Researcher: The target is a bacterial HMA domain-containing protein: MTKVVLSVPAIDCEHCEHAVTTALHPLAGVQSVKVDIEAKLVHLEFDEGQLSLAKVKSVLAEEDYPVESVATFR

The starting nanobody, numbered sequentially along its chain: QVQLVESGGGLVQAGGSLRLSCAASGRSSNFAIMAWFRQAPGKEREFVAAVVATTITVYADSVKGRFTISRDNAKNTVFLQMNSLKPEDTAVYYCAARRNLRPGDVTEDYYYWGQGTQVTVSS

Predicted starting complex, target first:
């Protein structure tokens, strides 16, 4: 299971949190999504066999939540 | 310069518990990530747990549910509570820190490393 934390500066409220989780949860391979609104961070765990980080970034960018930076934990 | 100092390692029987501490000395209270890694003899160093900012915790699958990471930002200290220890948890445990969230491999992104503390779990 791949574990990442994404910096997403556009997050500023509970509506943003809901939009991000709604965009990511349906993607095949997503195990969990958690948003820290104050820190503007998304904690994502997913199966890299089903979903790429590039696809995650693309989906968020399409929703106007571009990823600024990524930490990968392996 | 920043120094990371681990403590709390030792010998414990399987099923037991240990609490590791890591204190950062100096003026550095702005670490974006503080983390624990471990290395068993003959194996590559592996990720154990991290705190990102103050609220996000990340765990390796092998320790999830048994280990808890926490952080005291007032003292720039990170803790690892290790419960239900198994012989396969035997390793040198390293504290690591980095100042910023940046693209790349997490191991390559850590600029500060402790000297390590030995944890030995006997059966």
């Amino acid at each position: 299971m791949t574990k990442v934390v994404l910096s997403v500066p556009a997050i500023d409220c509970e509506h943003c949190e809901h939009a991000v989780t709604t965009a990511l949860h349906p993607l095949a391979g997503v195990q969990s999504v958690k948003v820290d609104i104050e820190a503007k961070l998304v904690h994502l765990e997913f199966d890299e066999g089903q979903l790429s980080l590039a696809k995650v970034k693309s989906v968020l960018a399409e929703e106007d939540y571009p990823v600024e930076s990524v930490a990968t934990f392996r | 310069q920043v120094q990371l100092v681990e403590s709390g390692g030792g010998l414990v029987q399987a099923g037991g518990s240990l609490r590791l501490s890591c204190a950062a000395s100096g003026r550095s209270s702005n670490f974006a990530i503080m983390a624990w890694f471990r290395q068993a003899p003959g194996k590559e160093r592996e990720f154990v747990a991290a705190v990102v900012a103050t609220t996000i915790t990340v765990y390796a699958d092998s320790v999830k549910g048994r280990f808890t990471i926490s952080r005291d930002n007032a003292k720039n200290t990170v803790f690892l509570q290790m419960n239900s220890l198994k012989p396969e948890d035997t390793a040198v445990y390293y504290c690591a820190a980095r100042r910023n969230l940046r693209p790349g491999d997490v191991t390559e992104d850590y600029y500060y490393w402790g000297q390590g503390t030995q944890v030995t779990v006997s059966s």

Modeller: All structures and binding changes here are computed predictions, not laboratory measurements.

Researcher: The first round is N100E+P103D, in CDR3. Asn100 has no steady target contact, and Pro103 rests against the target's Ser69. What happens?

Modeller: The pair ranks far worse. The variant cannot be placed reliably on the target, so there are no contacts to explain why.

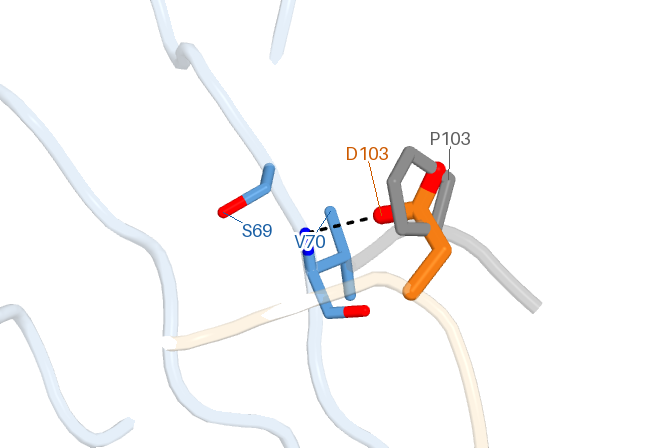
P103D beside target Ser69 and Val70, with the old side chain gray, the new one orange and target residues blue. Throughout, dashed lines are the polar contacts of just the one model drawn; the discussion ignores those that don't recur across predictions.

Researcher: What about S29V+T55S+P103D? Besides Pro103, this changes CDR1's Ser29, which has no regular partner, and CDR2's Thr55, which hydrogen-bonds to target Asp36.

Modeller: It is predicted to diminish binding sharply, and the docking is uncertain. Both variants so far contain P103D, but neither isolates it.

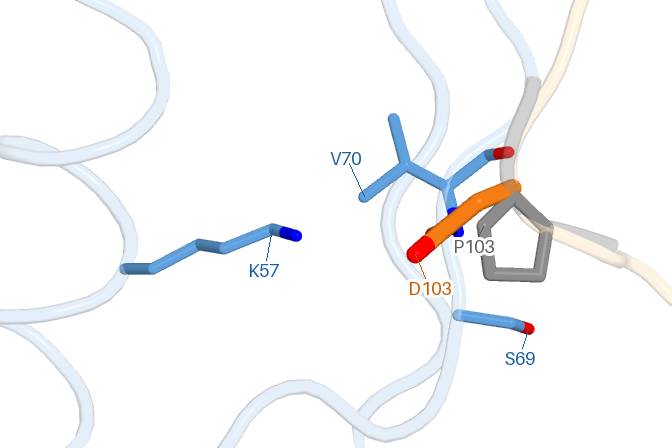
P103D with target Lys57, Ser69 and Val70.

Researcher: And V58Y+L101I? Val58 in CDR2 sits against the target's Lys3, His43 and Phe73, while CDR3's Leu101 makes a backbone hydrogen bond to target Ser69.

Modeller: This is expected to be a much weaker binder, with no dependable placement. Tyrosine may be too large for valine's space, though Ile101 could also contribute.

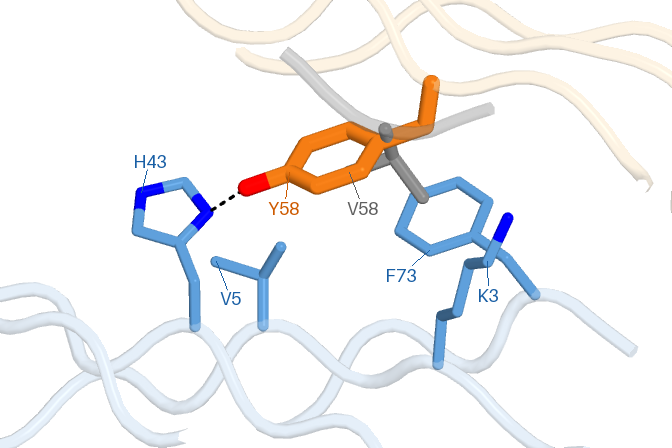
V58Y with target Lys3, Val5, His43 and Phe73.

Researcher: Next is T55S+P103D+Y110A. On the target, Thr55 bonds to Asp36, Pro103 meets Ser69, and CDR3's Tyr110 only grazes Phe73.

Modeller: It ranks better and replaces the starting design as the incumbent. Ser55 preserves the bond to Asp36, and Ala110 has no steady contact. Asp103 stays against Ser69 and adds a hydrogen bond to the backbone of target Val70, with which the binder's Gly104 now also pairs, backbone to backbone. Replacing a rigid proline and a bulky tyrosine may let CDR3 lie along the target's strand. Since T55S+P103D fared badly alongside S29V, context matters, and no single mutation earns the credit.

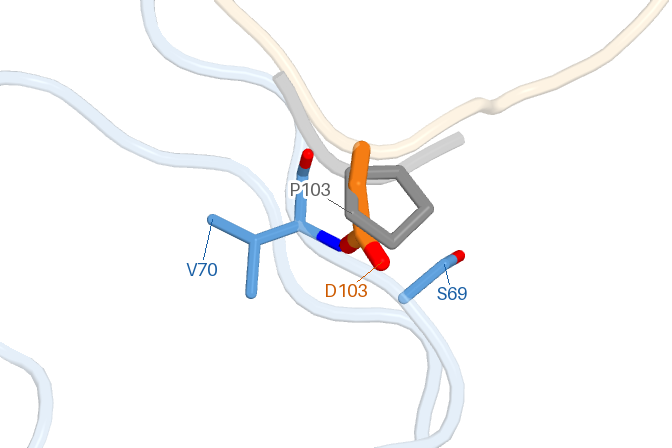
P103D next to target Ser69 and Val70.

Researcher: From there, S55Y+L101M? Ser55 bonds to target Asp36. Leu101 now nestles against target Val5, Ser7 and Ala71, with its backbone bonded to Ser69.

Modeller: That is expected to hurt badly. Tyr55 still bonds to Asp36, but Met101 merely brushes leucine's partners and target Leu41. Flexible methionine probably fills this patch less well than branched leucine, although the tyrosine may carry its own cost.

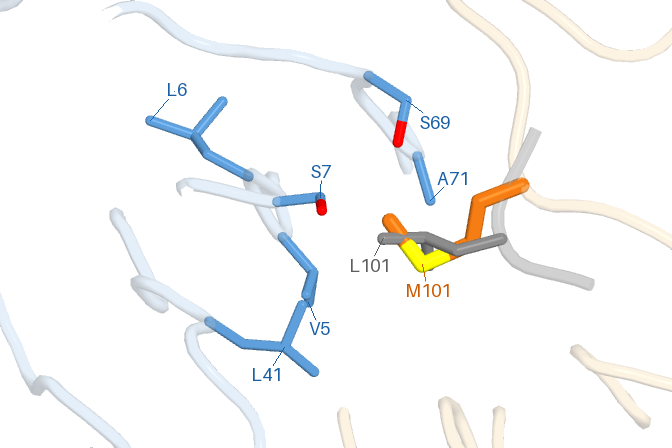
L101M among target Val5, Leu6, Ser7, Leu41, Ser69 and Ala71.

Researcher: How does I56W+D105Y fare? CDR2's Ile56 lies against target Val5, Asp36, Leu41 and His43, and CDR3's Asp105 forms a salt bridge with target Arg74.

Modeller: It is predicted to impair binding severely. Trp56 keeps Asp36 and His43 but trades Val5 and Leu41 for target Lys34 and Val35, and Tyr105 finds no steady partner. The binder's Leu101 moves from Ala71 to Leu41, Ser55 loses its hydrogen bond, and Lys64 loses a salt bridge to target Glu45. The large indole seems to shift the interface, just as the charge pairing with Arg74 is removed.

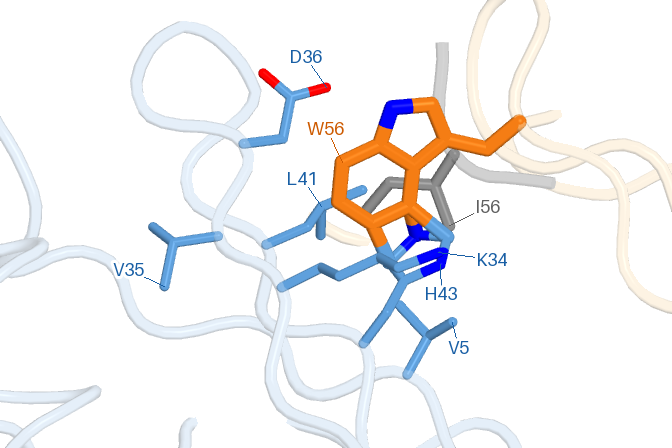
I56W with target Val5, Lys34, Val35, Asp36, Leu41 and His43.

Researcher: Then A50V+T57Y+V58E, all in CDR2. Ala50 touches target Phe73, Thr57 skims target His43, and Val58 meets both of them and Lys3.

Modeller: The variant ranks far worse and has no trustworthy docking. Glutamate might seem to suit Lys3, but it would also put a charge against Phe73's ring, where nonpolar valine sat. That is one possible cause among these mutations.

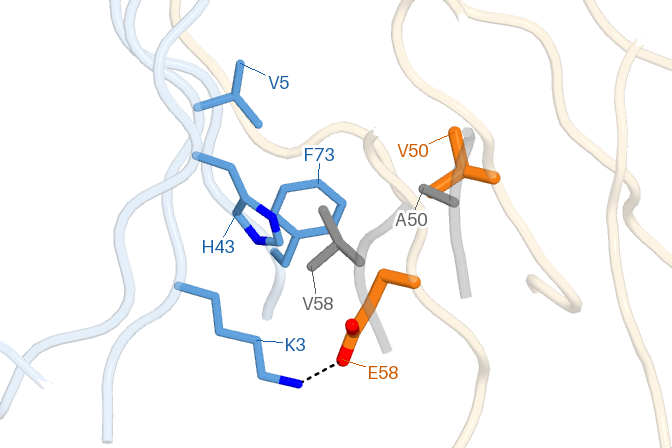
V58E and A50V with target Lys3, Val5, His43 and Phe73.

Researcher: What of N100P+Y111A? Neither CDR3 residue has a steady contact with the target.

Modeller: A much weaker binder is expected, and its position is unresolved. Direct contacts don't explain this. Proline's constrained backbone or the loss of the aromatic ring may disturb the loop's shape.

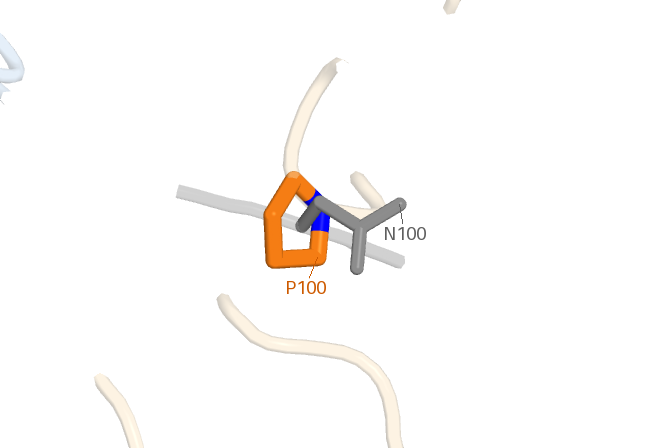
N100P, with the variant laid onto the earlier design's pose and no target residue close enough to draw.

Researcher: Consider T57S+G104K+D105R. Thr57 grazes target His43, Gly104 pairs with the backbone of target Val70 and Thr72, and Asp105 bridges to target Arg74.

Modeller: These are predicted to diminish binding. Ser57 still grazes His43, but Lys104 only brushes Val70, and the binder's Asp103 loses its bond there too. Arg105 puts positive charge near Arg74. Lost backbone pairing and charge repulsion are both plausible causes.

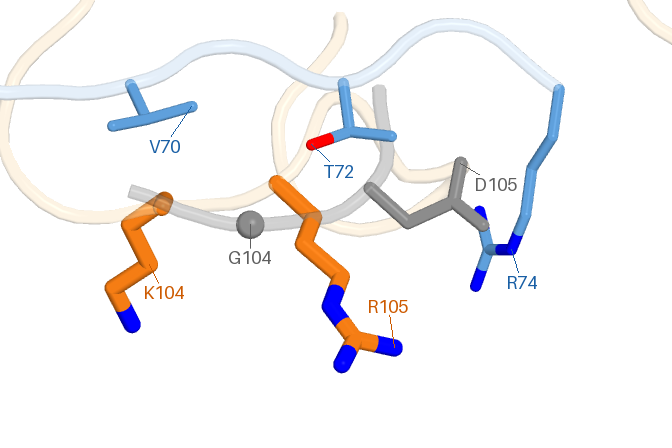
G104K and D105R with target Val70, Thr72 and Arg74.

Researcher: And V58F+D105W? That replaces the valine against target Lys3, His43 and Phe73, and the aspartate paired with target Arg74.

Modeller: It ranks far worse, with no convincing arrangement of the complex. Phenylalanine may crowd the valine's site, and tryptophan cannot form the salt bridge.

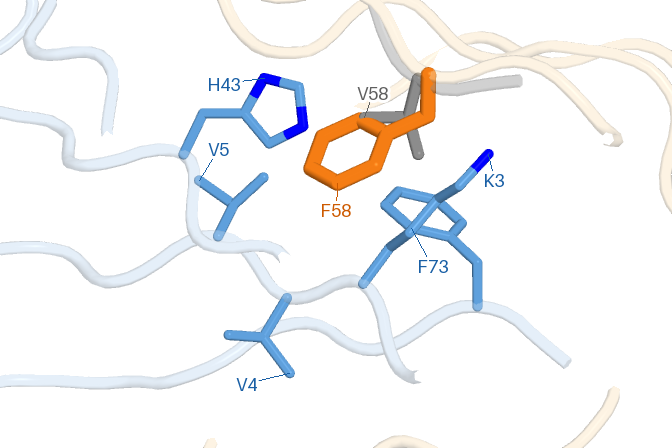
V58F with target Lys3, Val4, Val5, His43 and Phe73.

Researcher: Now A50Y+D105W+V106Y. On the target, Ala50 touches Phe73 and Asp105 pairs with Arg74. CDR3's Val106 lies along Ala71, Thr72 and Phe73, sharing a backbone hydrogen bond with Thr72.

Modeller: The combination is expected to hurt greatly, and no reliable complex emerges. Large rings replace compact side chains around Phe73 and Arg74, so crowding is a reasonable guess, along with the missing negative charge.

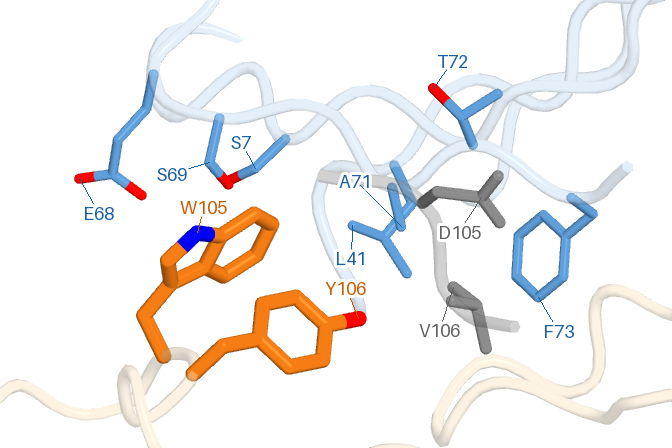
D105W and V106Y, with the variant laid onto the earlier design's pose, by target Ser7, Leu41, Glu68, Ser69, Ala71, Thr72 and Phe73.

Researcher: What about N30D+N100E? Neither asparagine, in CDR1 or CDR3, keeps a steady hold on the target.

Modeller: The pair is predicted to boost binding and becomes the incumbent. Neither new side chain has a steady contact. Elsewhere, the binder's Thr107 settles against target Phe73, while Ala50 leaves that ring and Leu101 leaves target Ser7. The contacts don't clearly explain the gain, which may come indirectly through charge or loop shape. Both mutations from the first round are now present, so their effect appears to depend on the surrounding sequence.

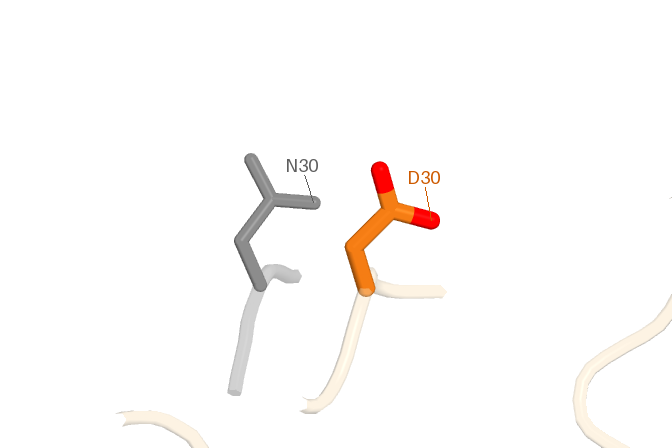
N30D, with no target residue near enough to draw.

Researcher: On that background, T57Y+V58Y? Thr57 lightly touches target His43, and Val58 still sits against target Lys3, His43 and Phe73.

Modeller: Binding is predicted to be greatly impaired, and the placement is unreliable. Tyrosine, phenylalanine and glutamate at binder position 58 have all accompanied steep drops. None came alone, but together they suggest a site suited to a small nonpolar residue.

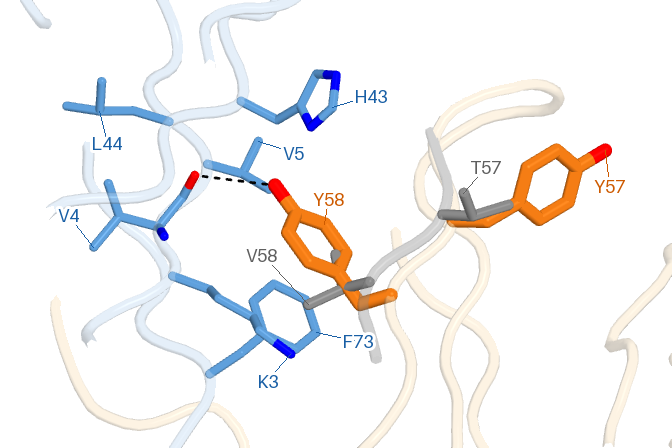
V58Y and T57Y with target Lys3, Val4, Val5, His43, Leu44 and Phe73.

Researcher: How about T54S+R99P+E108D? CDR2's Thr54 just reaches target Asp36, while Arg99 and Glu108 in CDR3 have no regular target partners.

Modeller: It ranks worse. None of the new residues makes a steady contact. The binder's Ala50 regains Phe73, but Thr107 loses it, and Asp105 no longer lies snugly against Arg74. The CDR3 mutations may shift the loop from a distance.

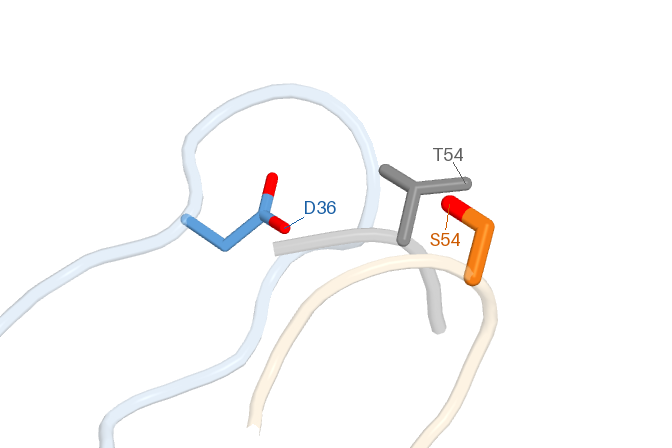
T54S near target Asp36.

Researcher: Take L101V+D103L+G104F. Leu101 rests on target Ala71, Asp103 meets target Ser69 and bonds to Val70's backbone, and Gly104 pairs with Val70 and Thr72.

Modeller: This is expected to be a far weaker binder, and it docks differently. Val101 has no steady contact. Leu103 lands on target Val5, His43 and Phe73, with a backbone hydrogen bond to His43, and Phe104 on target Lys3, His43, Leu44 and Glu45. The greasier loop moves onto surface that CDR2 occupied, which apparently does not make up for the lost strand pairing.

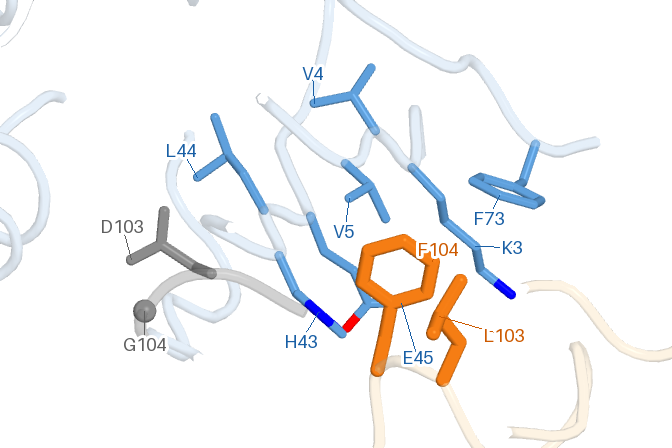
G104F and D103L, with the old binder laid onto the new pose, by target Lys3, Val4, Val5, His43, Leu44, Glu45 and Phe73.

Researcher: And S55L+Y59L+G104L? Ser55 bonds to target Asp36, CDR2's Tyr59 skims target Lys3, and Gly104 makes its backbone bonds to Val70 and Thr72.

Modeller: They are expected to hurt. Leu55, lacking a hydroxyl, only grazes Asp36, Leu59 still skims Lys3, and Leu104 just brushes Val70. The binder's Asp103 loses Ser69 and Val70, and Val106 loses its bond to Thr72. Binder Ile33 and Ala50 gain contact with Phe73, but Asp61 nears the like-charged target Glu45. Every replacement of Gly104 has undone its pairing, suggesting that this close approach leaves little room for a side chain.

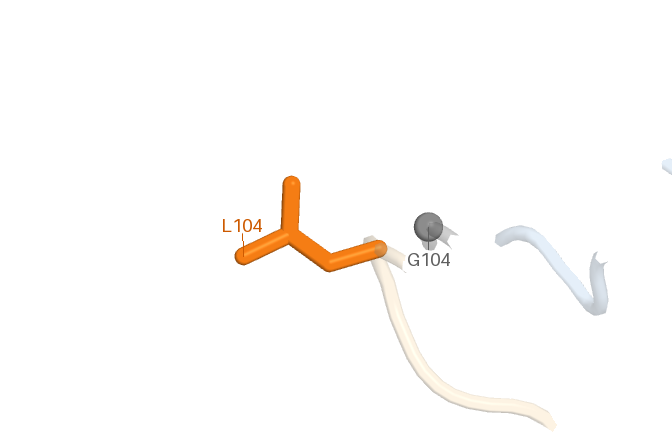
G104L, with the old binder laid onto the new pose and no target residue close enough to draw.

Researcher: What happens with A53V+D103E? CDR2's Ala53 lightly touches target Asp36, Ala39 and Leu41, and Asp103 sits against Ser69 while bonding to Val70.

Modeller: The variant ranks worse. Val53 fits more closely against Ala39 and Leu41, but Glu103 only skims Ser69 and loses the Val70 bond. Gly104's backbone pairing and Asp105's snug fit against Arg74 go too. Ile33 and Ala50 again reach Phe73, and Asp61 approaches Glu45. Glutamate's extra carbon may spoil the loop's geometry despite preserving the charge.

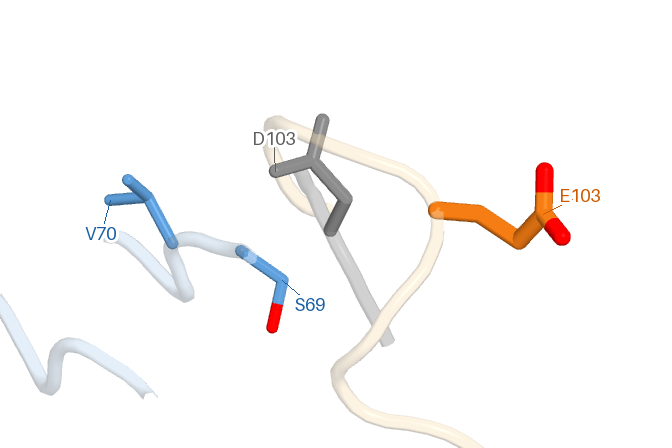
D103E beside target Ser69 and Val70.

Researcher: Which design comes out best overall?

Modeller: The incumbent with N30D+T55S+N100E+P103D+Y110A ranks far better than the start, and its predicted interface is moderately confident. Its sequence is: QVQLVESGGGLVQAGGSLRLSCAASGRSSDFAIMAWFRQAPGKEREFVAAVVATSITVYADSVKGRFTISRDNAKNTVFLQMNSLKPEDTAVYYCAARRELRDGDVTEDAYYWGQGTQVTVSS

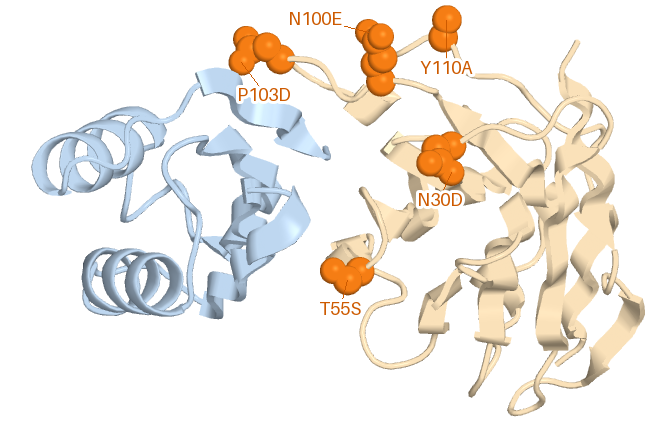
The final complex, with the target pale blue, the binder pale orange and side chains that differ from the start as orange spheres.

Researcher: So what does this target want from a binder?

Modeller: The predictions favor a CDR3 lying along the target's strand from Ser69 to Phe73. That means leucine at binder position 101 against Ala71, a short aspartate at 103 bonding to Val70, glycine at 104 for backbone pairing, an acid at 105 for Arg74, and a compact valine at 106.

They also favor modestly sized nonpolar side chains at binder positions 52, 56 and 58, covering target Val5, Leu41, His43 and Phe73, and a small hydroxyl at 55 for Asp36. The binder's Phe47 and Thr107 help surround Phe73, while its framework Asp61 and Lys64 pair with target Lys3 and Glu45.

They disfavor bulky aromatics in place of the compact interface residues, side chains at binder position 104, positive charge facing Arg74, and new prolines at binder positions 99 or 100. Since every mutation came with others, these preferences are inferences from combinations.